A phenylalanine sharing a helix with a glutamate and two arginines marked the binding site on the target, ribonuclease P protein component 4 from a Candidatus Woesearchaeota archaeon. The binder was a nanobody (VHH).

Target sequence: MVKKYINKLKQKKTALERIDELFKKAKESFNKEPKLSNRHAQLARRIAMKYKVKIPAEFKRRICKNCHAYLVPGRNCRVRTRKGHMVYYCLSCKGFMRVGYKAKL

Starting nanobody: QVQLQESGGGLVQAGGSLRLSCAASGIKSSFYRPAWYRQTPGKQRERIAIIRADVPTLYVDSVKGRFTISRDDAKNTMYLQMNSLIPEDTAVYYCNLRYLLVPGSTTFWGRGTQVTVSS

Computed backbone of the complex, before any changes:
Amino acid sequence: MVKKYINKLKQKKTALERIDELFKKAKESFNKEPKLSNRHAQLARRIAMKYKVKIPAEFKRRICKNCHAYLVPGRNCRVRTRKGHMVYYCLSCKGFMRVGYKAKL
Amino acid sequence: QVQLQESGGGLVQAGGSLRLSCAASGIKSSFYRPAWYRQTPGKQRERIAIIRADVPTLYVDSVKGRFTISRDDAKNTMYLQMNSLIPEDTAVYYCNLRYLLVPGSTTFWGRGTQVTVSS
């Protein structure tokens, strides 16, 4: 029981490190290899789901909820501020993604 | 080991401006949130500005419209531009970086820089 719990914590830590690296690679490859950028983001999403770890919200918004493409505002998606939320329009799949945000400290 | 060092504080007259810098070294994760805090004597440290990806930068009401937080990724440096300063802005200003790794978020602080606004 205790060994199994400790191994789960190690797996989640490794998963977060892999997710961190994959988002870095997705950003670096976007200009030259956008399909590779998508694959990195999609793998990061799958790893997060498999090991039940949360990607911080700041980076979770870089993955389209519909087609799972890596999103770069101003390039392959448009982002507009509305009162109390953001609207992302993915140019790859023509889908919309609405995200609430805390507007006050 | 993340190390944070603030600079740019000092004495300024009311209505003046200052730009604070925070040099960072040893950042190892893409998952972090940079912020500025300040503390006046006898009060708790207050978060005044925070950068979050893809959403508007968040400010406490007392500085909104006057202060601007920004970052230069090439230099690993964060800035706080402070305009229209008033005596109530007198405080020690701290740079802050919070890792979001699980388990156990880790928070890093600079040593602080004094800002004094005279009337």
């Amino acid at each position: 029981m205790v060994k199994k719990y400790i191994n789960k914590l190690k797996q989640k830590k490794t998963a977060l490190e892999r997710i961190d690296e994959l988002f870095k690679k997705a950003k670096e490859s976007f200009n030259k290899e956008p399909k590779l950028s998508n694959r990195h983001a999609q793998l990061a999403r799958r790893i997060a789901m498999k090991y039940k770890v949360k990607i911080p919200a700041e980076f979770k918004r870089r993955i389209c909820k519909n087609c799972h493409a890596y999103l770069v505002p101003g390039r392959n998606c448009r982002v507009r501020t509305r009162k109390g939320h953001m609207v992302y329009y993915c140019l790859s799949c023509k889908g919309f993604m609405r995200v609430g945000y805390k507007a006050k400290l | 080991q993340v190390q944070l060092q603030e600079s740019g504080g000092g004495l300024v007259q009311a209505g003046g401006s200052l730009r604070l810098s925070c040099a960072a070294s040893g950042i190892k994760s893409s998952f972090y949130r940079p912020a500025w805090y300040r503390q006046t004597p006898g009060k708790q440290r207050e978060r005044i500005a925070i950068i979050r990806a893809d959403v508007p930068t968040l400010y406490v009401d007392s500085v909104k419209g006057r202060f601007t937080i920004s970052r230069d990724d090439a230099k690993n440096t964060m800035y706080l531009q402070m305009n229209s300063l008033i005596p109530e802005d007198t405080a020690v200003y701290y740079c802050n970086l919070r890792y979001l790794l699980v388990p156990g978020s880790t928070t890093f602080w600079g040593r602080g820089t004094q800002v004094t606004v005279s009337s």

All structures and binding effects described here were computed, and only experiments could confirm them. Each step was built on and compared with the best design so far, called the reference. Numbering is sequential along each chain and follows no antibody scheme.

## Step 1: L100Y

Leu100 in CDR3, which lay against target Pro56, was changed to tyrosine. The mutation was predicted to weaken binding and was dropped. Tyr100 touched the same proline, so the contacts did not explain the loss.

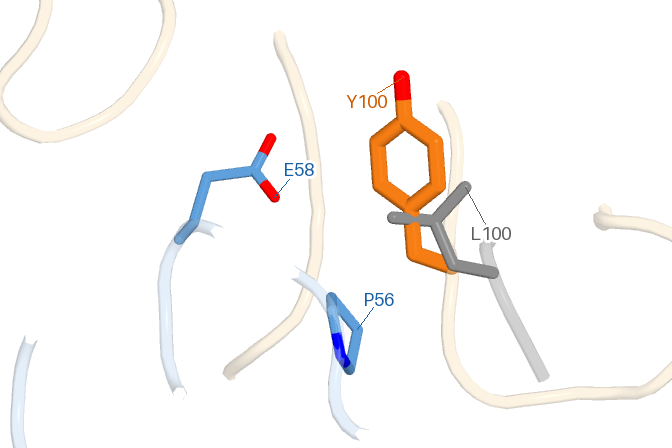
L100Y beside target Pro56 and Glu58, with the old side chain gray, the new one orange and target residues blue. Each close-up shows one of several predicted models, with close polar atoms joined by dashes; only those that persist from model to model count as bonds in the text.

## Step 2: S30R and A53Y

Ser30 in CDR1 made a backbone hydrogen bond to target Asp20, while Ala53 in CDR2 touched target Glu58 and bonded through its backbone to Arg61. With arginine and tyrosine in their places, the design ranked far worse. No reliable binding pose emerged. Crowding at these formerly small positions was plausible, but neither mutation could be blamed individually.

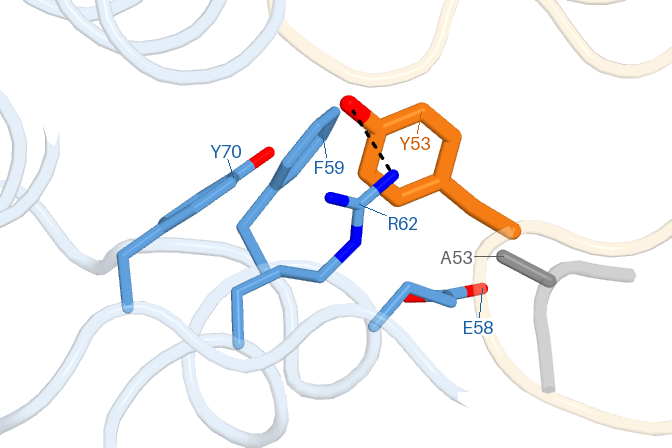
A53Y near target Glu58, Phe59, Arg62 and Tyr70.

## Step 3: D54M

Asp54 in CDR2 formed a salt bridge with target Arg62 and a hydrogen bond to Tyr88. The methionine variant outperformed the starting design in silico and became the reference. Met54 nestled among target Arg61, Arg62, Pro73 and Tyr88, with a backbone hydrogen bond to Tyr88, and binder Val55 gained contact with Arg61. Arginine side chains have nonpolar stems, and the broader packing probably outweighed the lost charge pair.

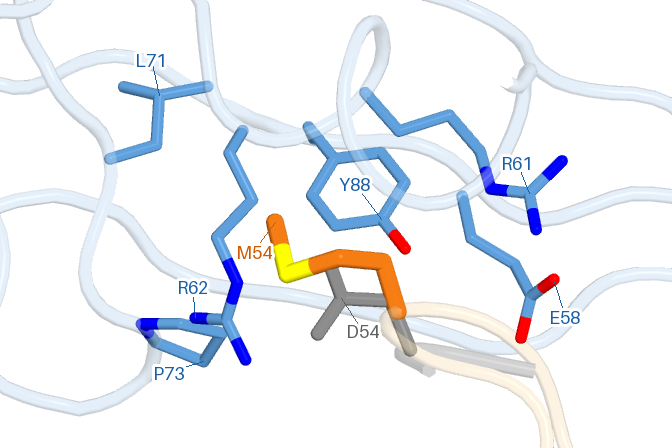
D54M among target Arg61, Arg62, Pro73 and Tyr88.

## Step 4: S30P and M54D

Proline replaced binder Ser30, which now bonded to target Asp20 and touched Lys24, and aspartate replaced Met54 beside target Pro73 and Tyr88. The pair ranked about level with the reference and was not kept. Pro30 made no lasting contact, and Asp54 regained the salt bridge to target Arg62. Since the reversion alone would have restored the lower-ranked starting design, proline may have compensated, perhaps by stiffening CDR1.

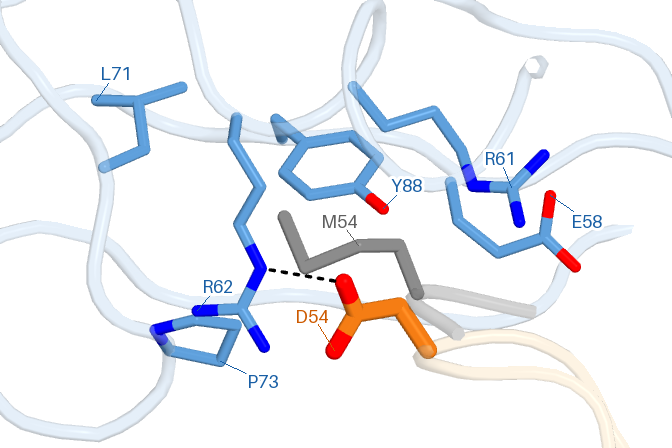
M54D among target Arg61, Arg62, Pro73 and Tyr88.

## Step 5: M54Y and V55K

Two CDR2 neighbors were mutated together: Met54, seated between target Arg61, Arg62, Pro73 and Tyr88, and Val55, which touched target Arg61 and Tyr101. The combination was predicted to be severely damaging, and the nanobody could not be placed with confidence. The bulk of tyrosine or a lysine charge near target Arg61 could have been responsible.

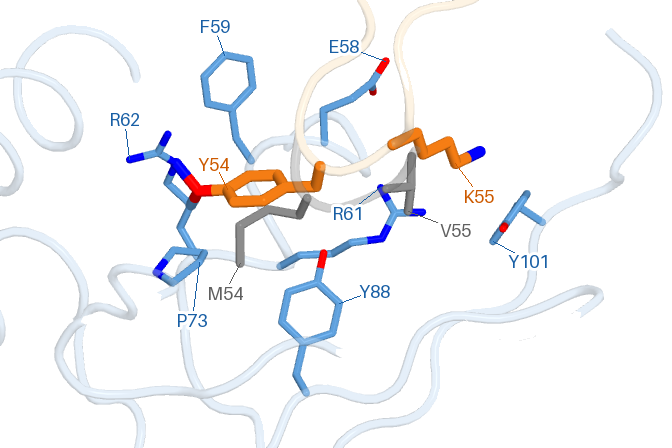
M54Y and V55K near target Arg61, Arg62, Tyr88 and Tyr101.

## Step 6: M54Y

Tyrosine alone replaced binder Met54 in the same pocket. It was predicted to be tolerated, without displacing the reference. Tyr54 kept the methionine's contacts and added packing and a hydrogen bond with target Leu71, but binder Ser30 lost its bonds to target Asp20, possibly cancelling the gain. Because the ring fitted, the loss in step 5 pointed to V55K, at least alongside Tyr54.

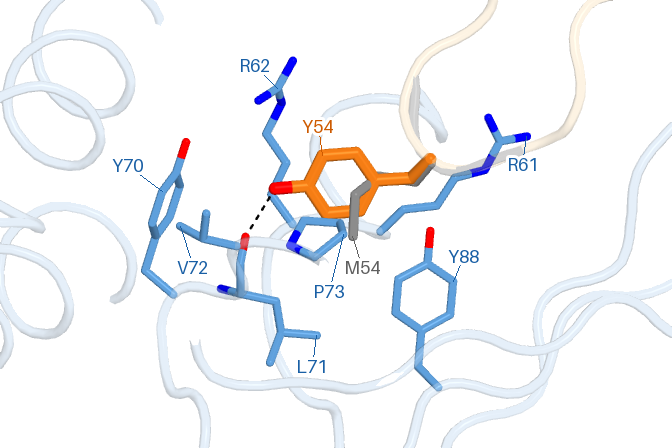
M54Y among target Arg61, Arg62, Leu71, Pro73 and Tyr88.

## Step 7: F31Q

Phe31 in CDR1 rested on target Ile19, Asp20, Phe23 and Phe59, spanning two helices. Its mutation to glutamine was predicted to destabilize the complex greatly. No dependable pose remained, probably because a flexible polar amide could not replace a phenyl ring on this largely hydrophobic patch.

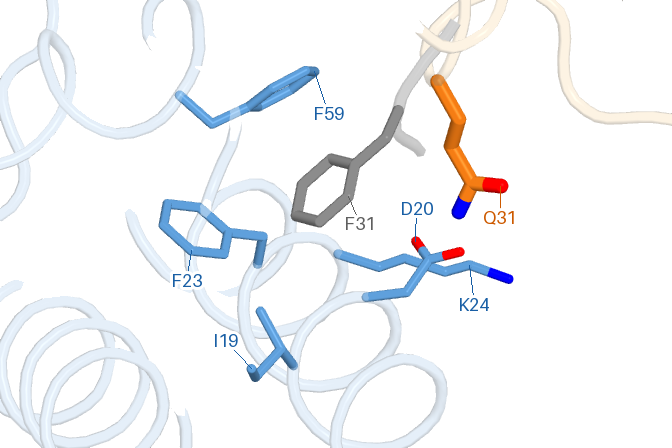
F31Q laid onto the earlier design's pose, near target Ile19, Phe23 and Phe59.

## Step 8: F31Y

On the same patch, binder Phe31 became tyrosine, adding only a hydroxyl. The variant underperformed in silico. Tyr31 still touched target Phe23 and Phe59 and hydrogen-bonded to Tyr70 and the Phe23 backbone, but it left Ile19 and Asp20, and binder Ser30 lost its bonds to Asp20. Satisfying the hydroxyl seemed to draw the ring out of its seat.

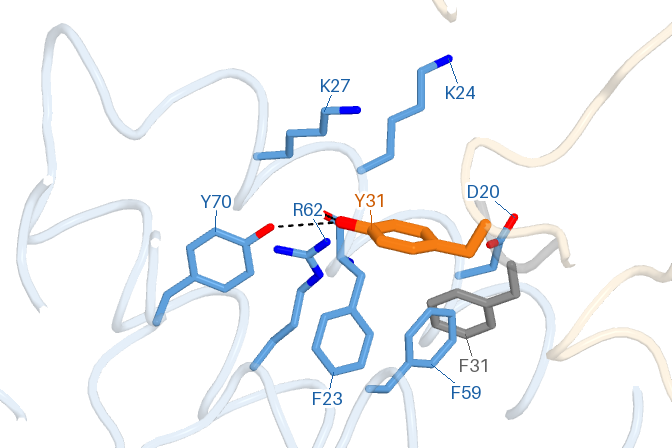
F31Y near target Asp20, Phe23, Phe59 and Tyr70.

## Step 9: F31I and M54K

Isoleucine replaced binder Phe31 against the target's Phe23 and Phe59, and lysine replaced Met54 against its Arg61 and Arg62. The design ranked far worse and had no well-defined pose. Both loss of the ring and charge repulsion were plausible causes, which this step could not separate.

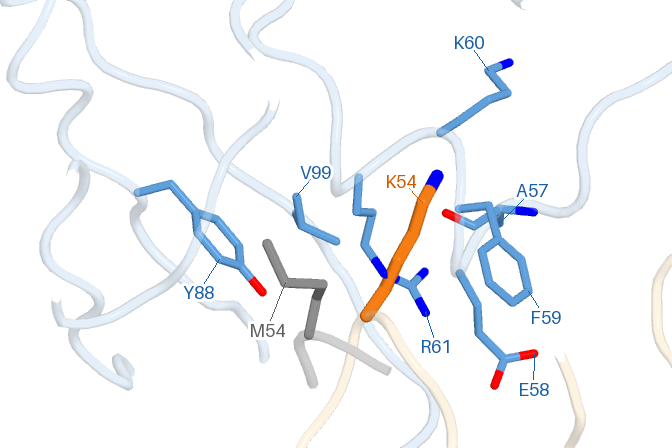
M54K laid onto the earlier design's pose, near target Glu58, Arg61 and Tyr88.

## Step 10: I51P

Ile51 in CDR2, which only grazed target Glu58, became proline. Predicted binding was essentially unchanged, and the reference stood. Pro51 had no persistent target contact and nearby contacts shifted only a little, suggesting that this side chain contributed little to the interface.

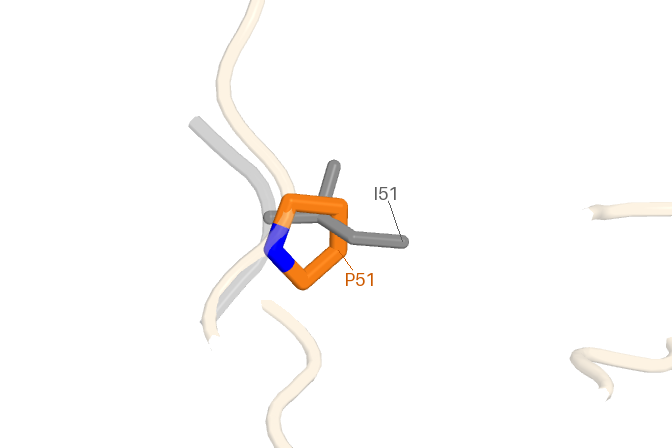
I51P, with no target residue close enough to be drawn.

## Step 11: M54Y and L58Y

The tyrosine substitution in the binder's Met54 pocket was combined with another at CDR2 Leu58, which lay along target Ala103, Lys104 and Leu105. The pair was predicted to be tolerated but was not adopted. Tyr54 behaved as in step 6, and Tyr58 covered the same C-terminal residues as leucine, so its larger ring apparently added nothing.

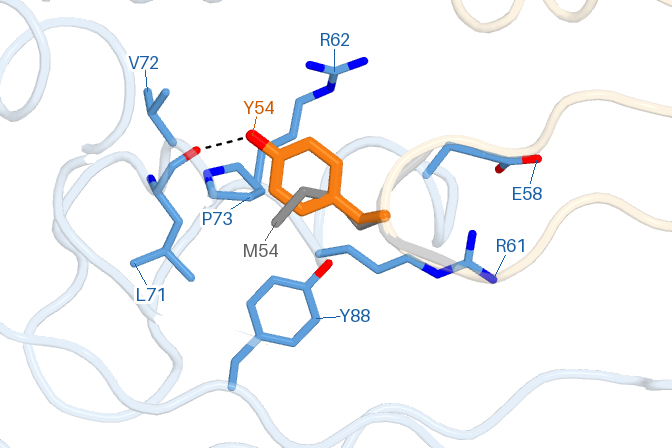
M54Y near target Arg61, Arg62, Leu71 and Tyr88.

## Step 12: V55H

Histidine replaced binder Val55, which touched target Arg61 and Tyr101. The variant ranked about the same, leaving the reference in place. His55 leaned on target Glu58 instead, while binder Ala53 exchanged its bond to Arg61 for contact with target Phe59. These trades appeared to balance.

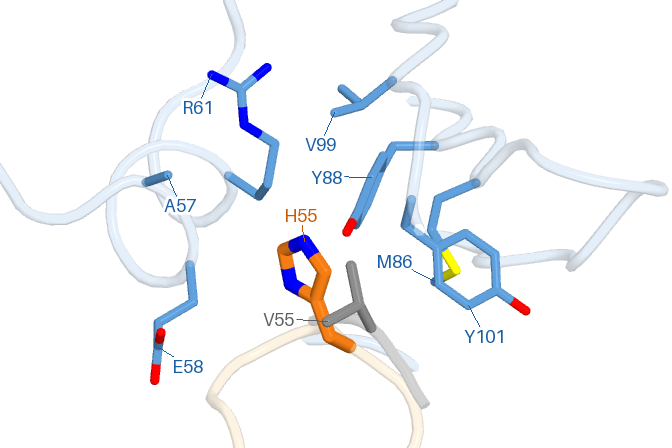
V55H near target Glu58, Arg61 and Tyr101.

## Step 13: P56R

The binder's Pro56, in CDR2, sat against target Met86 and Tyr101. Arginine here was predicted to weaken binding sharply, and no credible pose was found. Proline probably both shaped the loop and supplied a compact nonpolar surface, roles ill suited to a long, charged side chain.

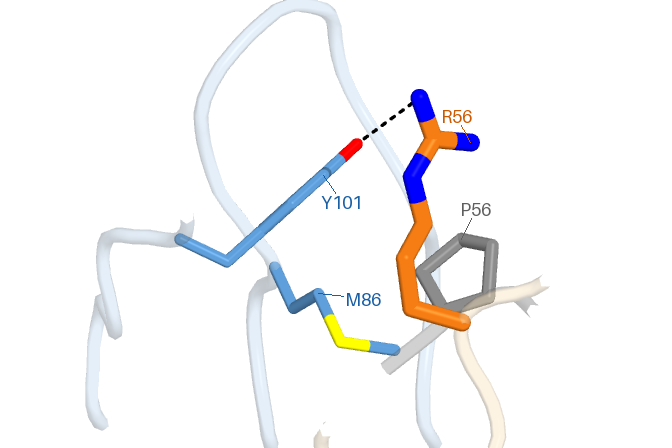
P56R beside target Met86 and Tyr101.

## Step 14: L101Y

Leu101 in CDR3, which contacted target Leu16 and Pro56, became tyrosine. The mutation was predicted to be neutral and was not retained. The new ring touched only Leu16, suggesting that this position's contact with the target proline was dispensable.

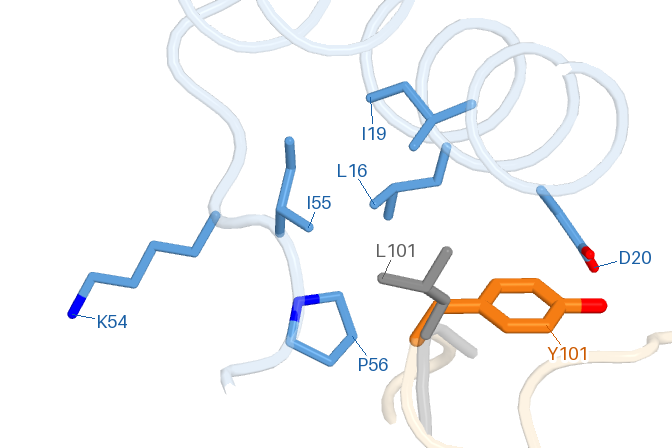
L101Y near target Leu16, Ile19 and Pro56.

## Step 15: S30A and Y59L

Alanine replaced binder Ser30, which bonded to target Asp20 and touched Lys24, and leucine replaced CDR2 Tyr59, which merely brushed target Leu105. The pair was predicted to stabilize the complex and joined D54M in the reference. Ala30 kept the backbone bond to Asp20 and lay against target Phe23 and Lys24, whereas Leu59 stayed peripheral. Binder Lys28 gained a backbone bond to Lys24, Phe31 reached target Ile55, and Ala53 met target Phe59. A closer fit of CDR1 was a plausible explanation, although neither mutation was tested alone.

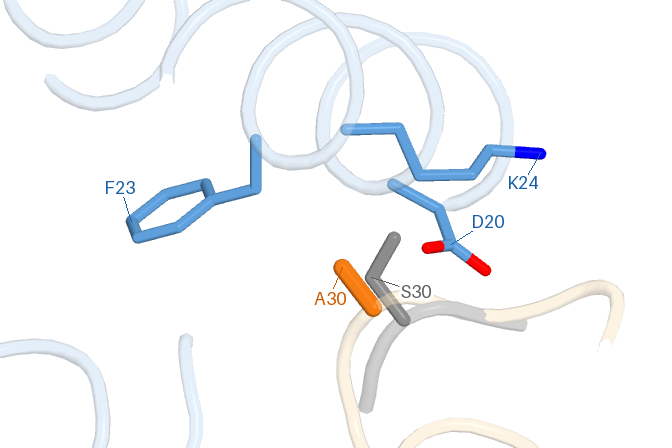
S30A beside target Asp20, Phe23 and Lys24.

## Step 16: S29G and L59M

Ser29 in CDR1, hydrogen-bonded to target Asp20, became glycine, and binder Leu59, at the edge of target Leu105, became methionine. The design performed comparably in silico and was not kept. Both new residues made only marginal contact. Asp20 instead bonded to binder Tyr99 and the Phe31 backbone, which may have made up for the missing hydroxyl.

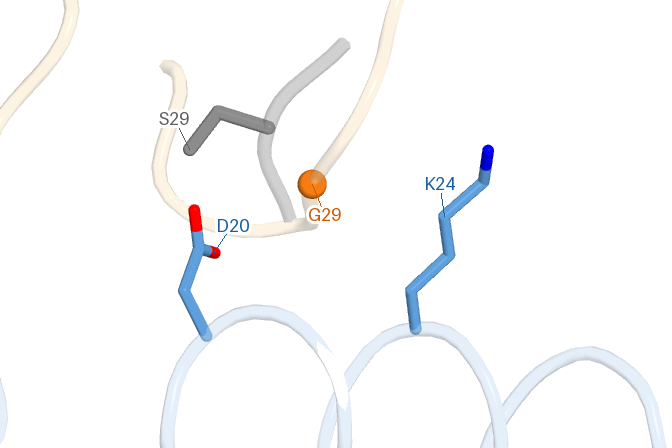
S29G beside target Asp20 and Lys24.

## Step 17: F31Y and A53V

Binder Phe31 now touched target Ile19, Asp20, Phe23, Ile55, Pro56 and Phe59, and Ala53 lay against target Glu58 and Phe59. Substituting tyrosine and valine was predicted to be highly damaging. Tyr31 retained only Phe59, Val53 touched Glu58 and bonded through its backbone to Arg61, and binder Arg33 lost its salt bridge to Glu58. The reduced ring packing echoed step 8, although valine may have added to the loss.

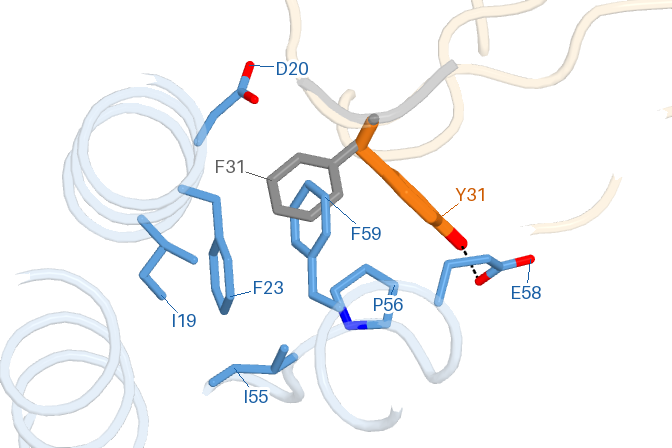
F31Y near target Ile19, Phe23, Ile55 and Phe59.

## Step 18: F31H and L101Y

Histidine replaced binder Phe31 on its hydrophobic patch, and tyrosine replaced Leu101, then touching target Leu16, Asp20 and Pro56. The variant underperformed by a wide margin in silico. His31 bonded to target Asp20 and touched Phe23, Lys24 and Phe59, but lost Ile19, Ile55 and Pro56. The new tyrosine lay on target Ile19, Asp20, Pro56 and Phe59. The smaller, more polar histidine was the likelier cause, since L101Y had been neutral, albeit on an earlier reference.

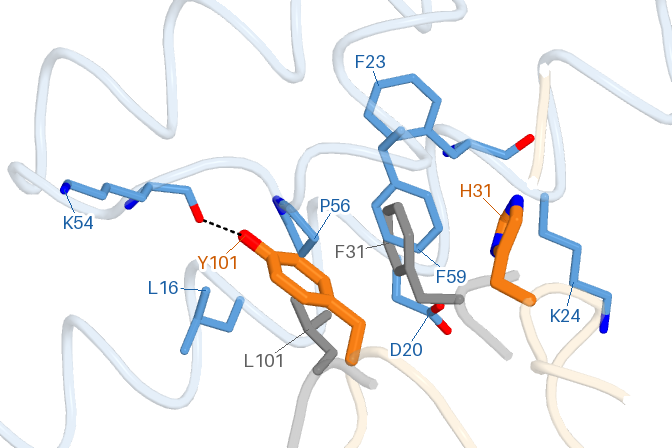
F31H and L101Y near target Leu16, Asp20, Phe23, Pro56 and Phe59.

## Step 19: A53D and V55L

Aspartate replaced binder Ala53 beside target Glu58 and Phe59, and leucine replaced Val55 beside target Arg61 and Tyr101. The pair was predicted to strengthen binding and was carried forward. Asp53 kept the backbone bond to Glu58 and the contact with Phe59 while adding a salt bridge to target Arg62, and Leu55 rested on Glu58 and Arg61. Arg62 thus regained an acidic partner with Met54 still in place, which may explain the gain, although the two mutations were not separated.

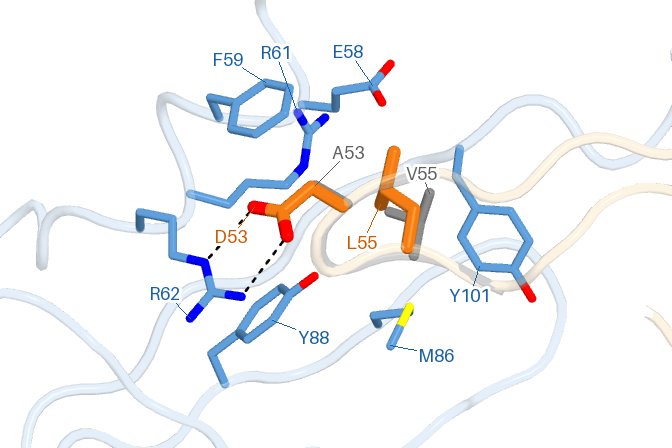
A53D and V55L near target Glu58, Phe59, Arg61 and Arg62.

## The final design

The best design overall came from step 19. It carried S30A, A53D, D54M, V55L and Y59L, ranked far better than the starting nanobody, and had a confidently predicted interface.

Final sequence: QVQLQESGGGLVQAGGSLRLSCAASGIKSAFYRPAWYRQTPGKQRERIAIIRDMLPTLLVDSVKGRFTISRDDAKNTMYLQMNSLIPEDTAVYYCNLRYLLVPGSTTFWGRGTQVTVSS

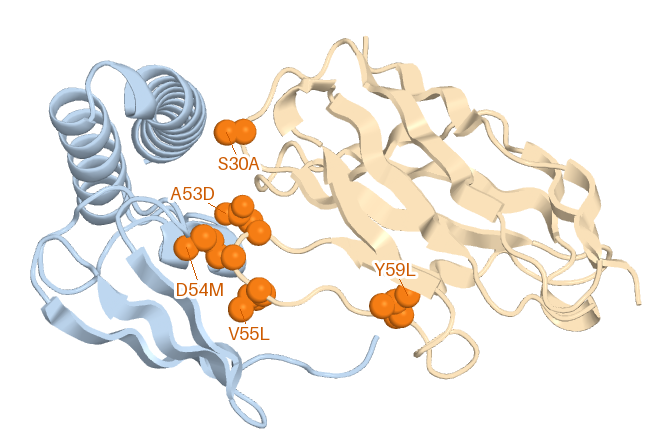
The whole final complex, with the target pale blue, the binder pale orange and side chains that differ from the start as orange spheres.

## What the target wants from a binder

The predictions favored two largely nonpolar anchors. The first was phenylalanine at binder position 31, against target Ile19, Phe23, Ile55 and Phe59, next to a small residue at position 30 whose backbone bonded to target Asp20. The second was a large uncharged side chain at position 54, methionine or tyrosine, among target Arg61, Arg62, Pro73 and Tyr88. Around it, the best design paired Asp53 with target Arg62 and Arg33 with target Glu58, placed leucine at position 55, and kept its Pro56 against target Met86 and Tyr101. Leucine was preferred to tyrosine at binder position 100, whereas positions 29, 51, 58, 59 and 101 could accept the substitutions tried.

The predictions disfavored every design that replaced Phe31, even when the substitute formed new hydrogen bonds. They also argued against adding positive charge at binder positions 54 to 56, near the target's arginines, and against enlarging positions 30 and 53 together. Of these last changes, only P56R was tested on its own.